Editing a nanobody against a Bacillaceae glutaredoxin domain-containing protein

The nanobody covers a surface of this glutaredoxin domain-containing protein that takes in both ends of the chain, several strands and loops, and the end of the last helix.

Target sequence: MSTSIIVYTQQSCSHCHRQMEWMNKKHIPFEERDISNEDCRNEFLDLEGKGTPLTLLKSKNTNEIITGFNEKMLAKRLLLD

Starting nanobody: EVQLVESGGGQVETGGSLRLSCQASGSTDNIFRMAWFRQRPGKEREFVATIFVSNGSTTYGSSVKGRFTISRDNAKSTVYLQMNSLKPEDTAVYYCYAFIILGESWGQGTQVTVSS

Folding the sequences together gives this model.
């Protein structure tokens, strides 16, 4: 079993900061990838990202994407209650 | 698809211990979180414990915290529930649950009975 939880962000994105605070408070592990970095931006565009935050659940062959700080959807996928 | 098979249930006296196992098979690389739930007689299903695949971090339901421990063996695609200091109110069917990329899966359940 090997999977990653990744959040694509920008420094000026208030929803990104709110989502990361929410995830830290809920003890949800994630890797932040700031799209000011060229490699991270290319990954974001390859995922057809439309805005930040963008949450990626990633395995070797499968991706699931959650766009924006959609707390209801994030809780449904990442929390139990 | 992912299949989950629980084992290790049975009958034990109050104060005893049991270890449950949940073995995953199929597309197990897509599992990002695993959990144990239980359903006590006449009650709704309730959360017991969960573990994230990425870093092994765990969370417990308040009624079992300090007594139960969830752990994993990623090489065997298996999670465990070590249940110590068992009480009659822990009597339930215990279900394994997997959070899968684009999906989910439930096990069939294993009965745990704690006698007084």
């Amino acid at each position: 079993m090997s999977t990653s939880i990744i959040v694509y962000t920008q420094q000026s994105c208030s929803h990104c900061h709110r989502q990361m605070e929410w995830m830290n408070k809920k003890h949800i592990p994630f890797e932040e990838r700031d799209i000011s970095n060229e490699d991270c931006r290319n990954e974001f565009l390859d995922l057809e990202g439309k805005g930040t935050p963008l949450t990626l659940l990633k395995s070797k062959n499968t991706n699931e994407i959650i766009t924006g700080f959609n707390e209801k959807m994030l809780a449904k996928r990442l929390l139990l209650d | 698809e992912v299949q989950l098979v629980e084992s290790g249930g049975g009958q034990v006296e109050t104060g005893g211990s049991l270890r449950l196992s949940c073995q995953a098979s199929g597309s197990t690389d897509n599992i990002f979180r695993m959990a144990w739930f239980r359903q006590r007689p006449g009650k709704e299903r309730e959360f017991v414990a969960t573990i994230f695949v990425s870093n092994g971090s765990t969370t417990y339901g308040s009624s079992v915290k300090g007594r139960f421990t969830i752990s994993r063996d990623n090489a065997k695609s298996t999670v465990y529930l070590q249940m110590n200091s068992l009480k009659p109110e822990d009597t339930a069917v215990y279900y394994c649950y997997a959070f899968i990329i684009l999906g989910e899966s439930w096990g069939q359940g294993t009965q745990v009975t704690v006698s007084s």

Numbering is sequential along each chain and follows no antibody scheme. All structures and effects here are computed, and none is measured by experiment.

At the start, the binder's CDR1 meets target M1, T3 and L57, CDR2 covers I5, I28 and P29, and CDR3 lies along the stretch from L57 to E64. Target L80 sits among binder R33, F37, F47, T50 and F99. Every edit is to the binder, and each variant is made from the running best.

The first variant combines R33F and L102Y. R33 hydrogen-bonds to the backbone of target L78 and rests against L80, while L102 in CDR3 touches target T62 and E64 and forms a backbone hydrogen bond with E64. The variant is a poorer predicted binder and is dropped. It has no reliable pose. Phenylalanine cannot make arginine's side-chain hydrogen bond, but either edit could be responsible.

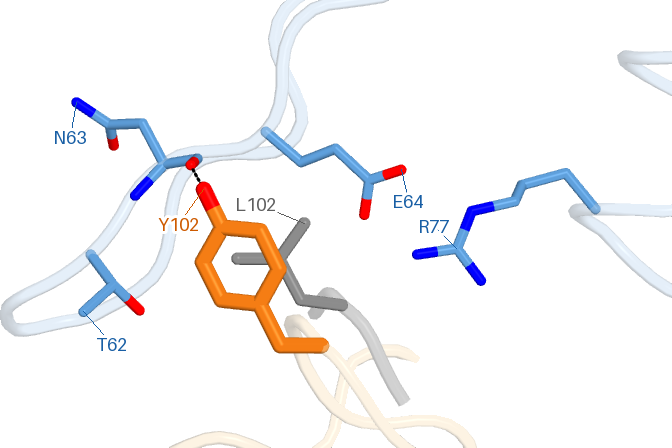
L102Y beside target T62, N63, E64 and R77, with the old side chain gray, the new one orange and target residues blue. These views use one predicted model apiece and draw its polar contacts as dashes; the discussion ignores those that don't recur across predictions.

F99L replaces a CDR3 ring that leans on target L80. The edit is computed to be highly favorable and enters the running best. L99 still touches L80, binder D29 gains target S2, and binder I31 and M34 leave target M1. The smaller side chain may let the binder settle differently, though the contacts do not explain so large a gain.

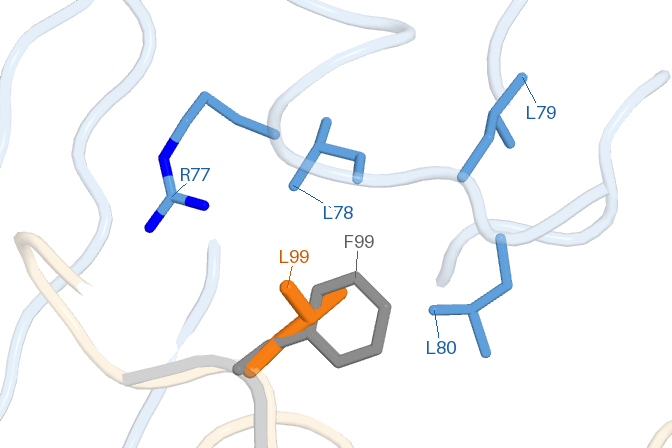
F99L with target R77, L78, L79 and L80.

Next, F32A is paired with L102F. In CDR1, F32 now lies against target T3, L57 and L78, and L102 still meets target T62 and E64. This is a much poorer predicted binder. Its placement is uncertain, and the pair alone cannot show which edit is at fault.

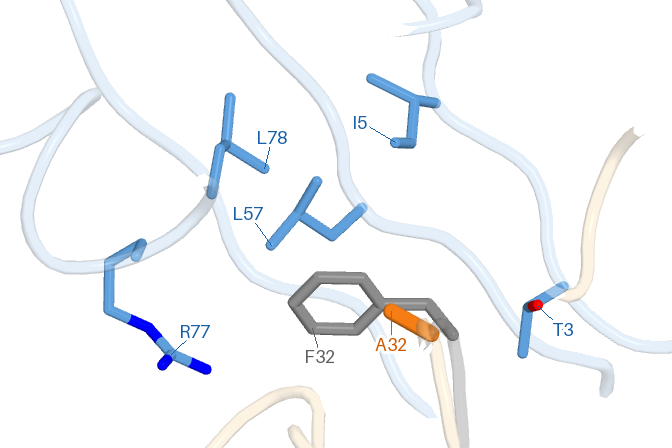
F32A laid onto the earlier pose, with target T3, I5, L57, R77 and L78.

F32A alone removes the same ring from target T3, L57 and L78. It is computed to be strongly unfavorable, again without a dependable pose. The alanine is therefore enough to cause a large loss, probably because a methyl group cannot cover this largely nonpolar patch.

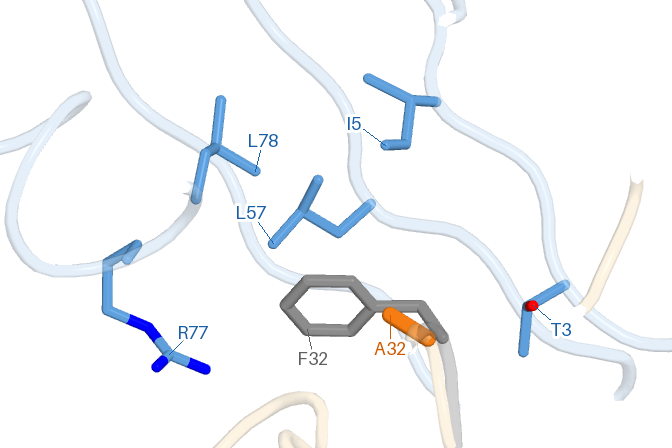
The single edit F32A on the earlier pose, with target T3, I5, L57, R77 and L78.

V53A shortens a CDR2 residue that only grazes target M1 and T3. The result is a poorer predicted binder. Binder A53, I31 and M34 all contact target M1, and binder D29 loses target S2. This reverses the shifts seen with F99L, so that arrangement of the target's N-terminus may be less suitable.

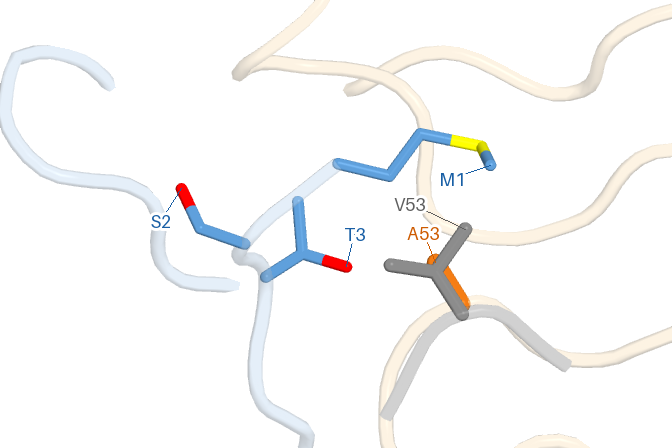
V53A with target M1, S2 and T3.

S54A and L102F change a CDR2 serine that brushes target M1, T3 and P29, and the leucine on target T62 and E64. Together they are computed to be very unfavorable. F102 keeps the leucine's contacts and adds target N63, which binder I101 loses. A54 skims target M1 and T3, binder F32 gains target R77, and binder D29 loses target S2. These small exchanges leave the drop unexplained.

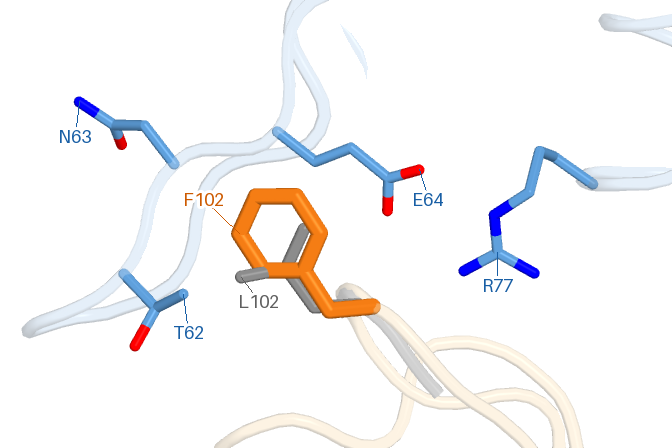
L102F with target T62, N63, E64 and R77.

F52W enlarges the CDR2 ring on target I5, I28 and P29, while E104D shortens a CDR3 residue with no lasting target contact. The variant is a better predicted binder, and both edits join F99L in the running best. W52 keeps the same partners, and D104 still has none. The broader indole plausibly covers this hydrophobic patch more fully, although neither edit is tested alone.

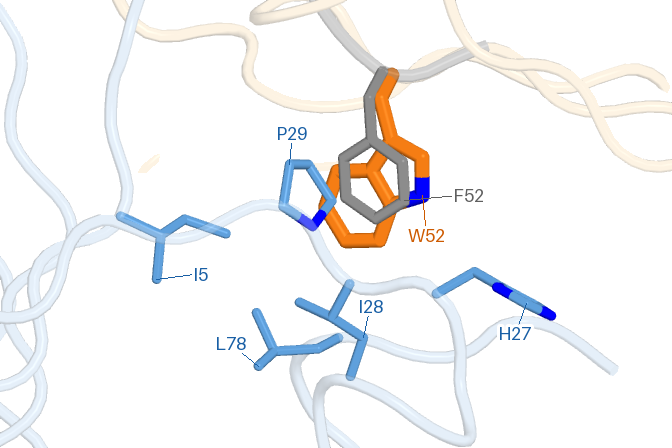
F52W with target I5, H27, I28, P29 and L78.

F32R puts a charge in place of the ring that now touches target T3, L57, R77 and L78. A far poorer predicted binder results, with no settled pose. Arginine is likely ill suited to lying among leucines and beside another arginine.

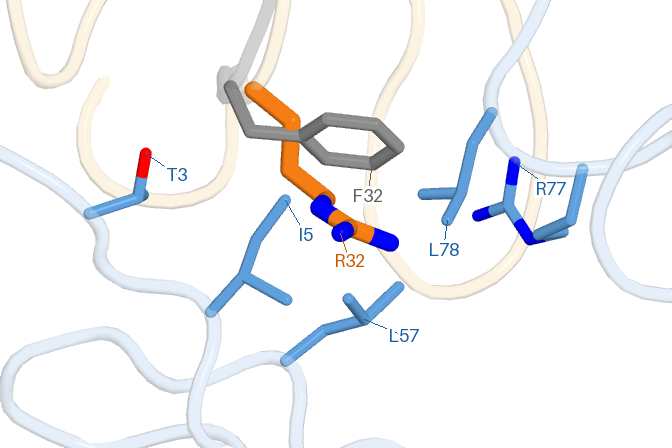
F32R laid onto the earlier pose, with target T3, I5, L57, R77 and L78.

I31T comes with V53L. I31 in CDR1 makes a backbone hydrogen bond to target T3, and V53 lightly touches target S2 and T3. The pair is computed to be unfavorable. T31 keeps the bond and L53 reaches target M1. As with V53A, closer contact with M1 accompanies a loss, but the cause is unclear.

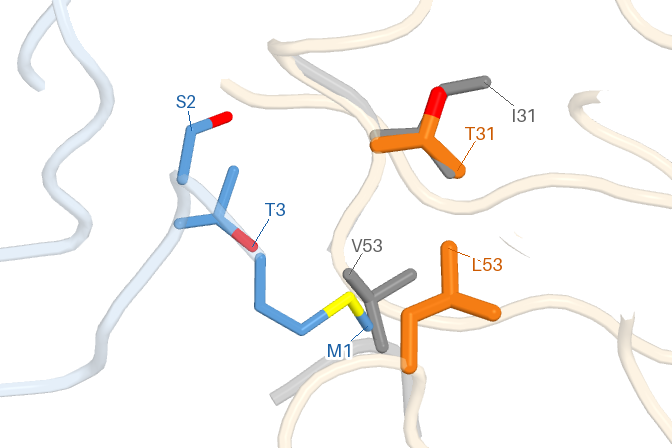
I31T and V53L with target M1, S2 and T3.

I31L and I100V alter two isoleucines, in CDR1 and CDR3, that make backbone hydrogen bonds to target T3 and R77 respectively. This variant is a poorer predicted binder. Both bonds persist, so the contacts offer no explanation. The isoleucines may help shape their loops.

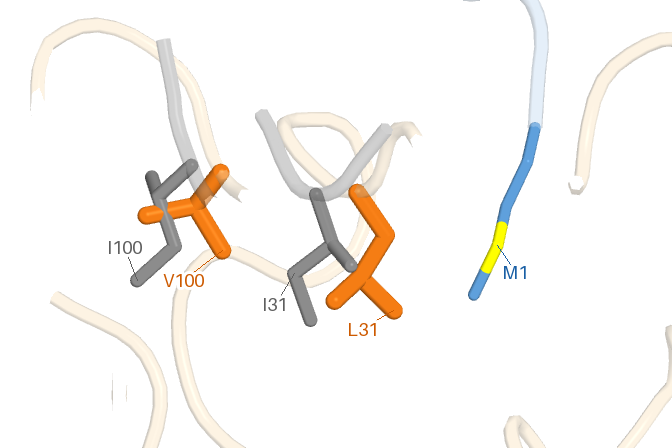
I31L and I100V with target M1.

L102D swaps the leucine on target T62 and E64 for an acid. The edit is computed to be strongly unfavorable, and the binder cannot be placed reliably. Lost nonpolar contact and repulsion from E64 are both likely reasons.

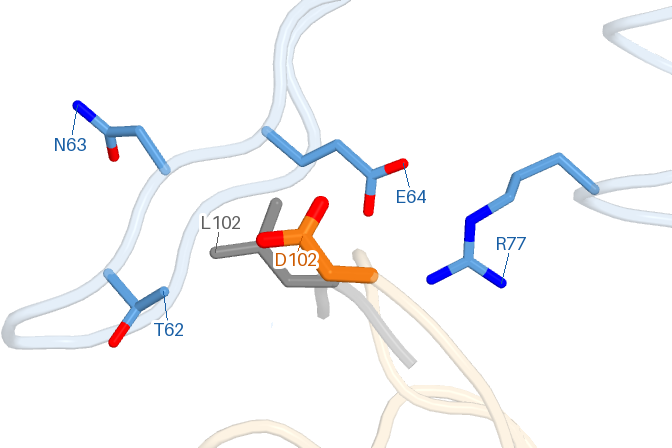
L102D laid onto the earlier pose, with target T62, N63, E64 and R77.

R33W and G103E replace the arginine on target L78 and L80 and a CDR3 glycine with a backbone hydrogen bond to target R77. They give a much poorer predicted binder whose pose is unresolved. Tryptophan may miss the bond to L78, and a side chain at 103 may strain the loop.

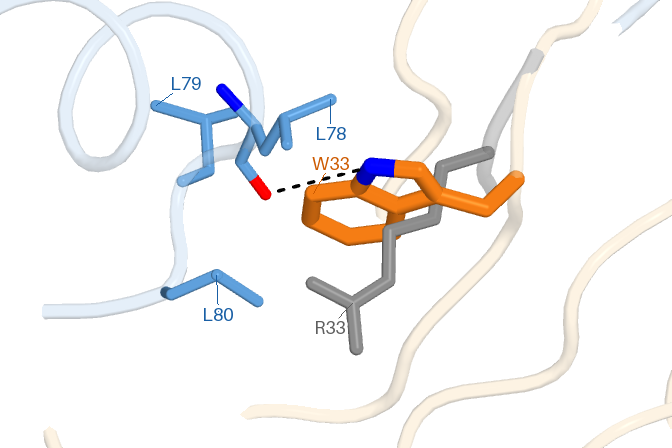
R33W with target L78, L79 and L80.

In the next variant, I31N changes the residue bonded through the backbone to target T3, and S54D charges a serine at the fringe of target T3 and P29. The combination is computed to be highly unfavorable. No trustworthy pose emerges, so an altered CDR1 shape or a poorly solvated aspartate is only a guess.

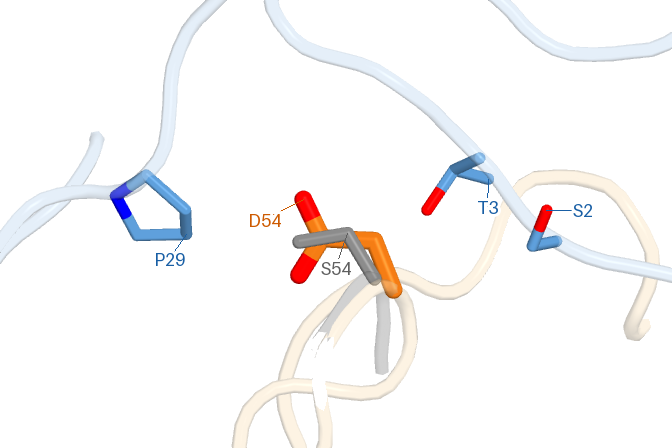
S54D laid onto the earlier pose, with target S2, T3 and P29.

R33T and G103Y again change the arginine on target L78 and L80 and the glycine bonded to target R77. The variant is a far poorer predicted binder, with no clear placement. Threonine is probably too short to reach L78, and tyrosine may crowd CDR3.

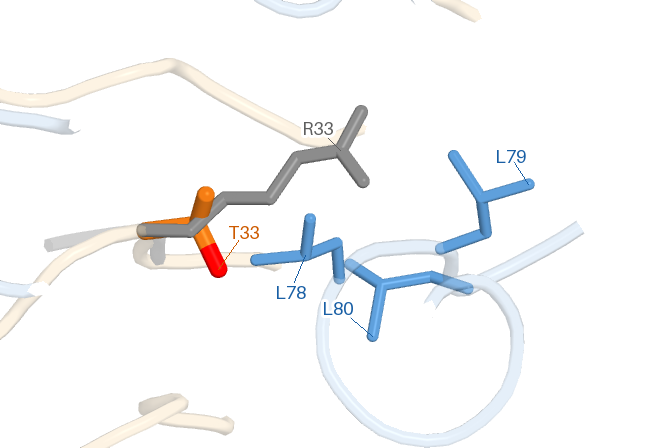
R33T laid onto the earlier pose, with target L78, L79 and L80.

R33M replaces the same arginine, while A35F enlarges a CDR1 alanine that just reaches target L80. These edits are computed to be very unfavorable, and the pose is uncertain. Methionine keeps much of the length but lacks the hydrogen-bond donor, and the new ring may take space that L80 needs.

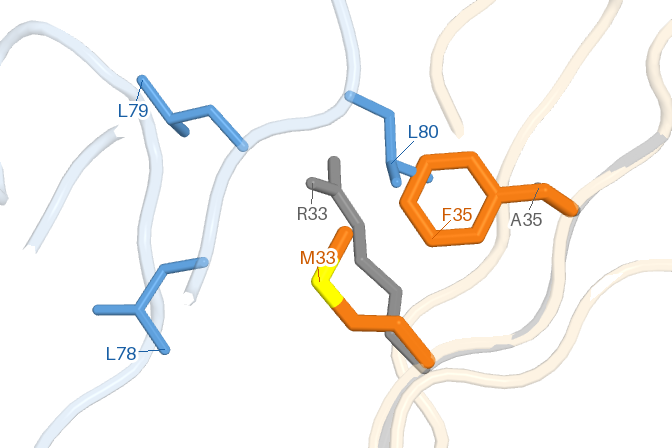
R33M and A35F laid onto the earlier pose, with target L78, L79 and L80.

T50D and L102V edit a CDR2 threonine against target L80 and the leucine on target T62 and E64. The outcome is a much poorer predicted binder without a reliable pose. Burying a charge beside L80 is probably costly, and valine may cover less of the target.

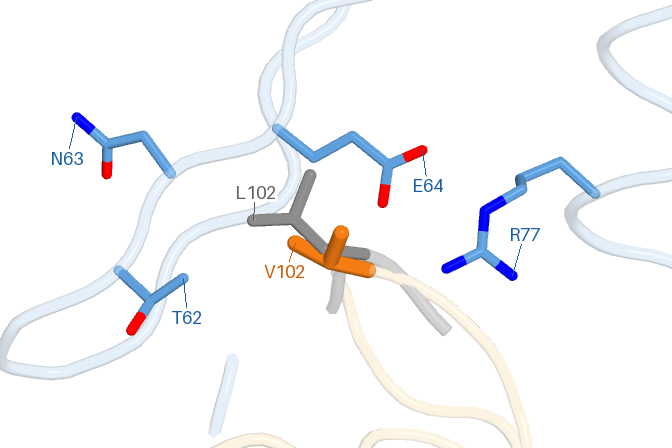
L102V laid onto the earlier pose, with target T62, N63, E64 and R77.

R33S shortens the arginine on target L78 and L80, and N55F replaces a CDR2 asparagine resting on target P29. The pair is computed to be strongly unfavorable and yields no dependable pose. Loss of the arginine's reach is a plausible reason, though N55F may contribute.

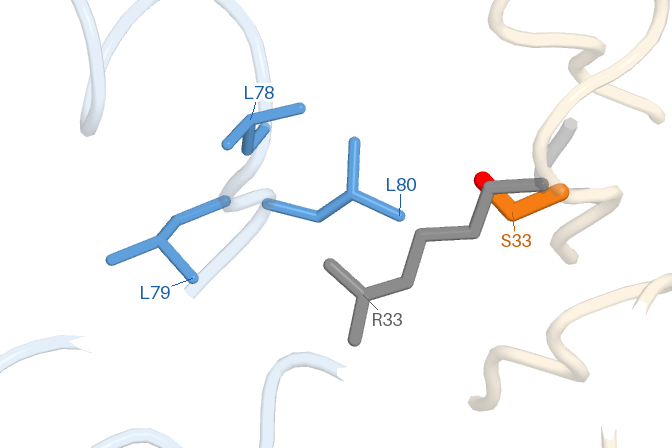
R33S laid onto the earlier pose, with target L78, L79 and L80.

F32L and L102F exchange the ring on target T3, L57, R77 and L78 for leucine, and the leucine on target T62 and E64 for a ring. This variant is a better predicted binder and becomes the running best. L32 retains target T3 and L57, and binder L99 picks up target L78. F102 keeps the old contacts and backbone bond and adds target N63. Binder I101 loses target E64, and binder G103 loses its bond to target R77. Leucine seems to supply the nonpolar bulk that alanine lacks. Since L102F also appears in two much poorer variants, its own contribution is unsettled.

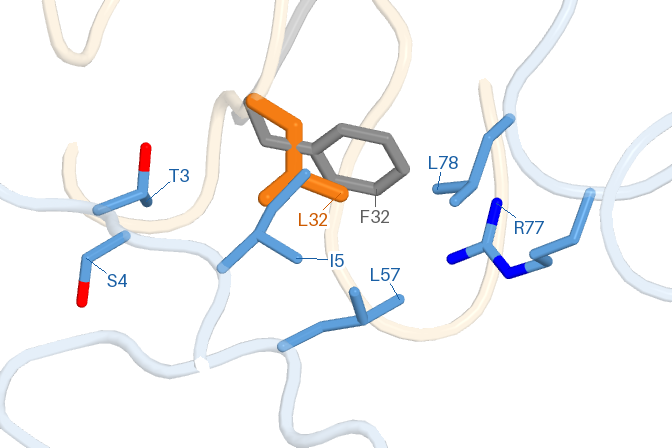
F32L with target T3, S4, I5, L57, R77 and L78.

The overall best carries F32L, F52W, F99L, L102F and E104D. It is a far better predicted binder than the start, and its interface is modelled with confidence.

Final nanobody: EVQLVESGGGQVETGGSLRLSCQASGSTDNILRMAWFRQRPGKEREFVATIWVSNGSTTYGSSVKGRFTISRDNAKSTVYLQMNSLKPEDTAVYYCYALIIFGDSWGQGTQVTVSS

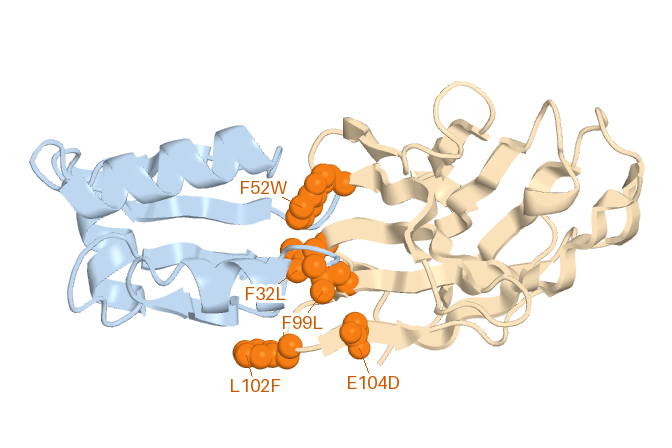
The final complex, with the target pale blue, the binder pale orange and side chains that differ from the start as orange spheres.

The predictions favor a binder that surrounds target L80 with a largely nonpolar pocket, here formed by binder F37, F47, T50, Y97 and the stem of R33. Leucine at binder 99, which ends up against target L78, is the one gain traced to a single edit. Binder R33 also hydrogen-bonds to the L78 backbone, and every variant replacing it fares worse, although each carries a second edit.

Elsewhere they favor a sizeable hydrophobic residue at binder 32, over target T3 and L57, and a large aromatic at 52, over target I5, I28 and P29. In the final model, W52 also hydrogen-bonds to the backbone of target H27. Binder 101 and 102 suit bulky nonpolar side chains along the target's L57 to E64 stretch. Hydrogen bonds from binder N30, I31, I100 and F102 to target S59, T3, R77 and E64, respectively, complete the interface, most of them through the backbone.

The clearest things to avoid in the binder are alanine or arginine at 32, aspartate at 102 and, less severely, alanine at 53. Paired edits argue more tentatively for keeping I31, S54 and G103, and against adding charge at 50 or bulk at 35, next to target L80.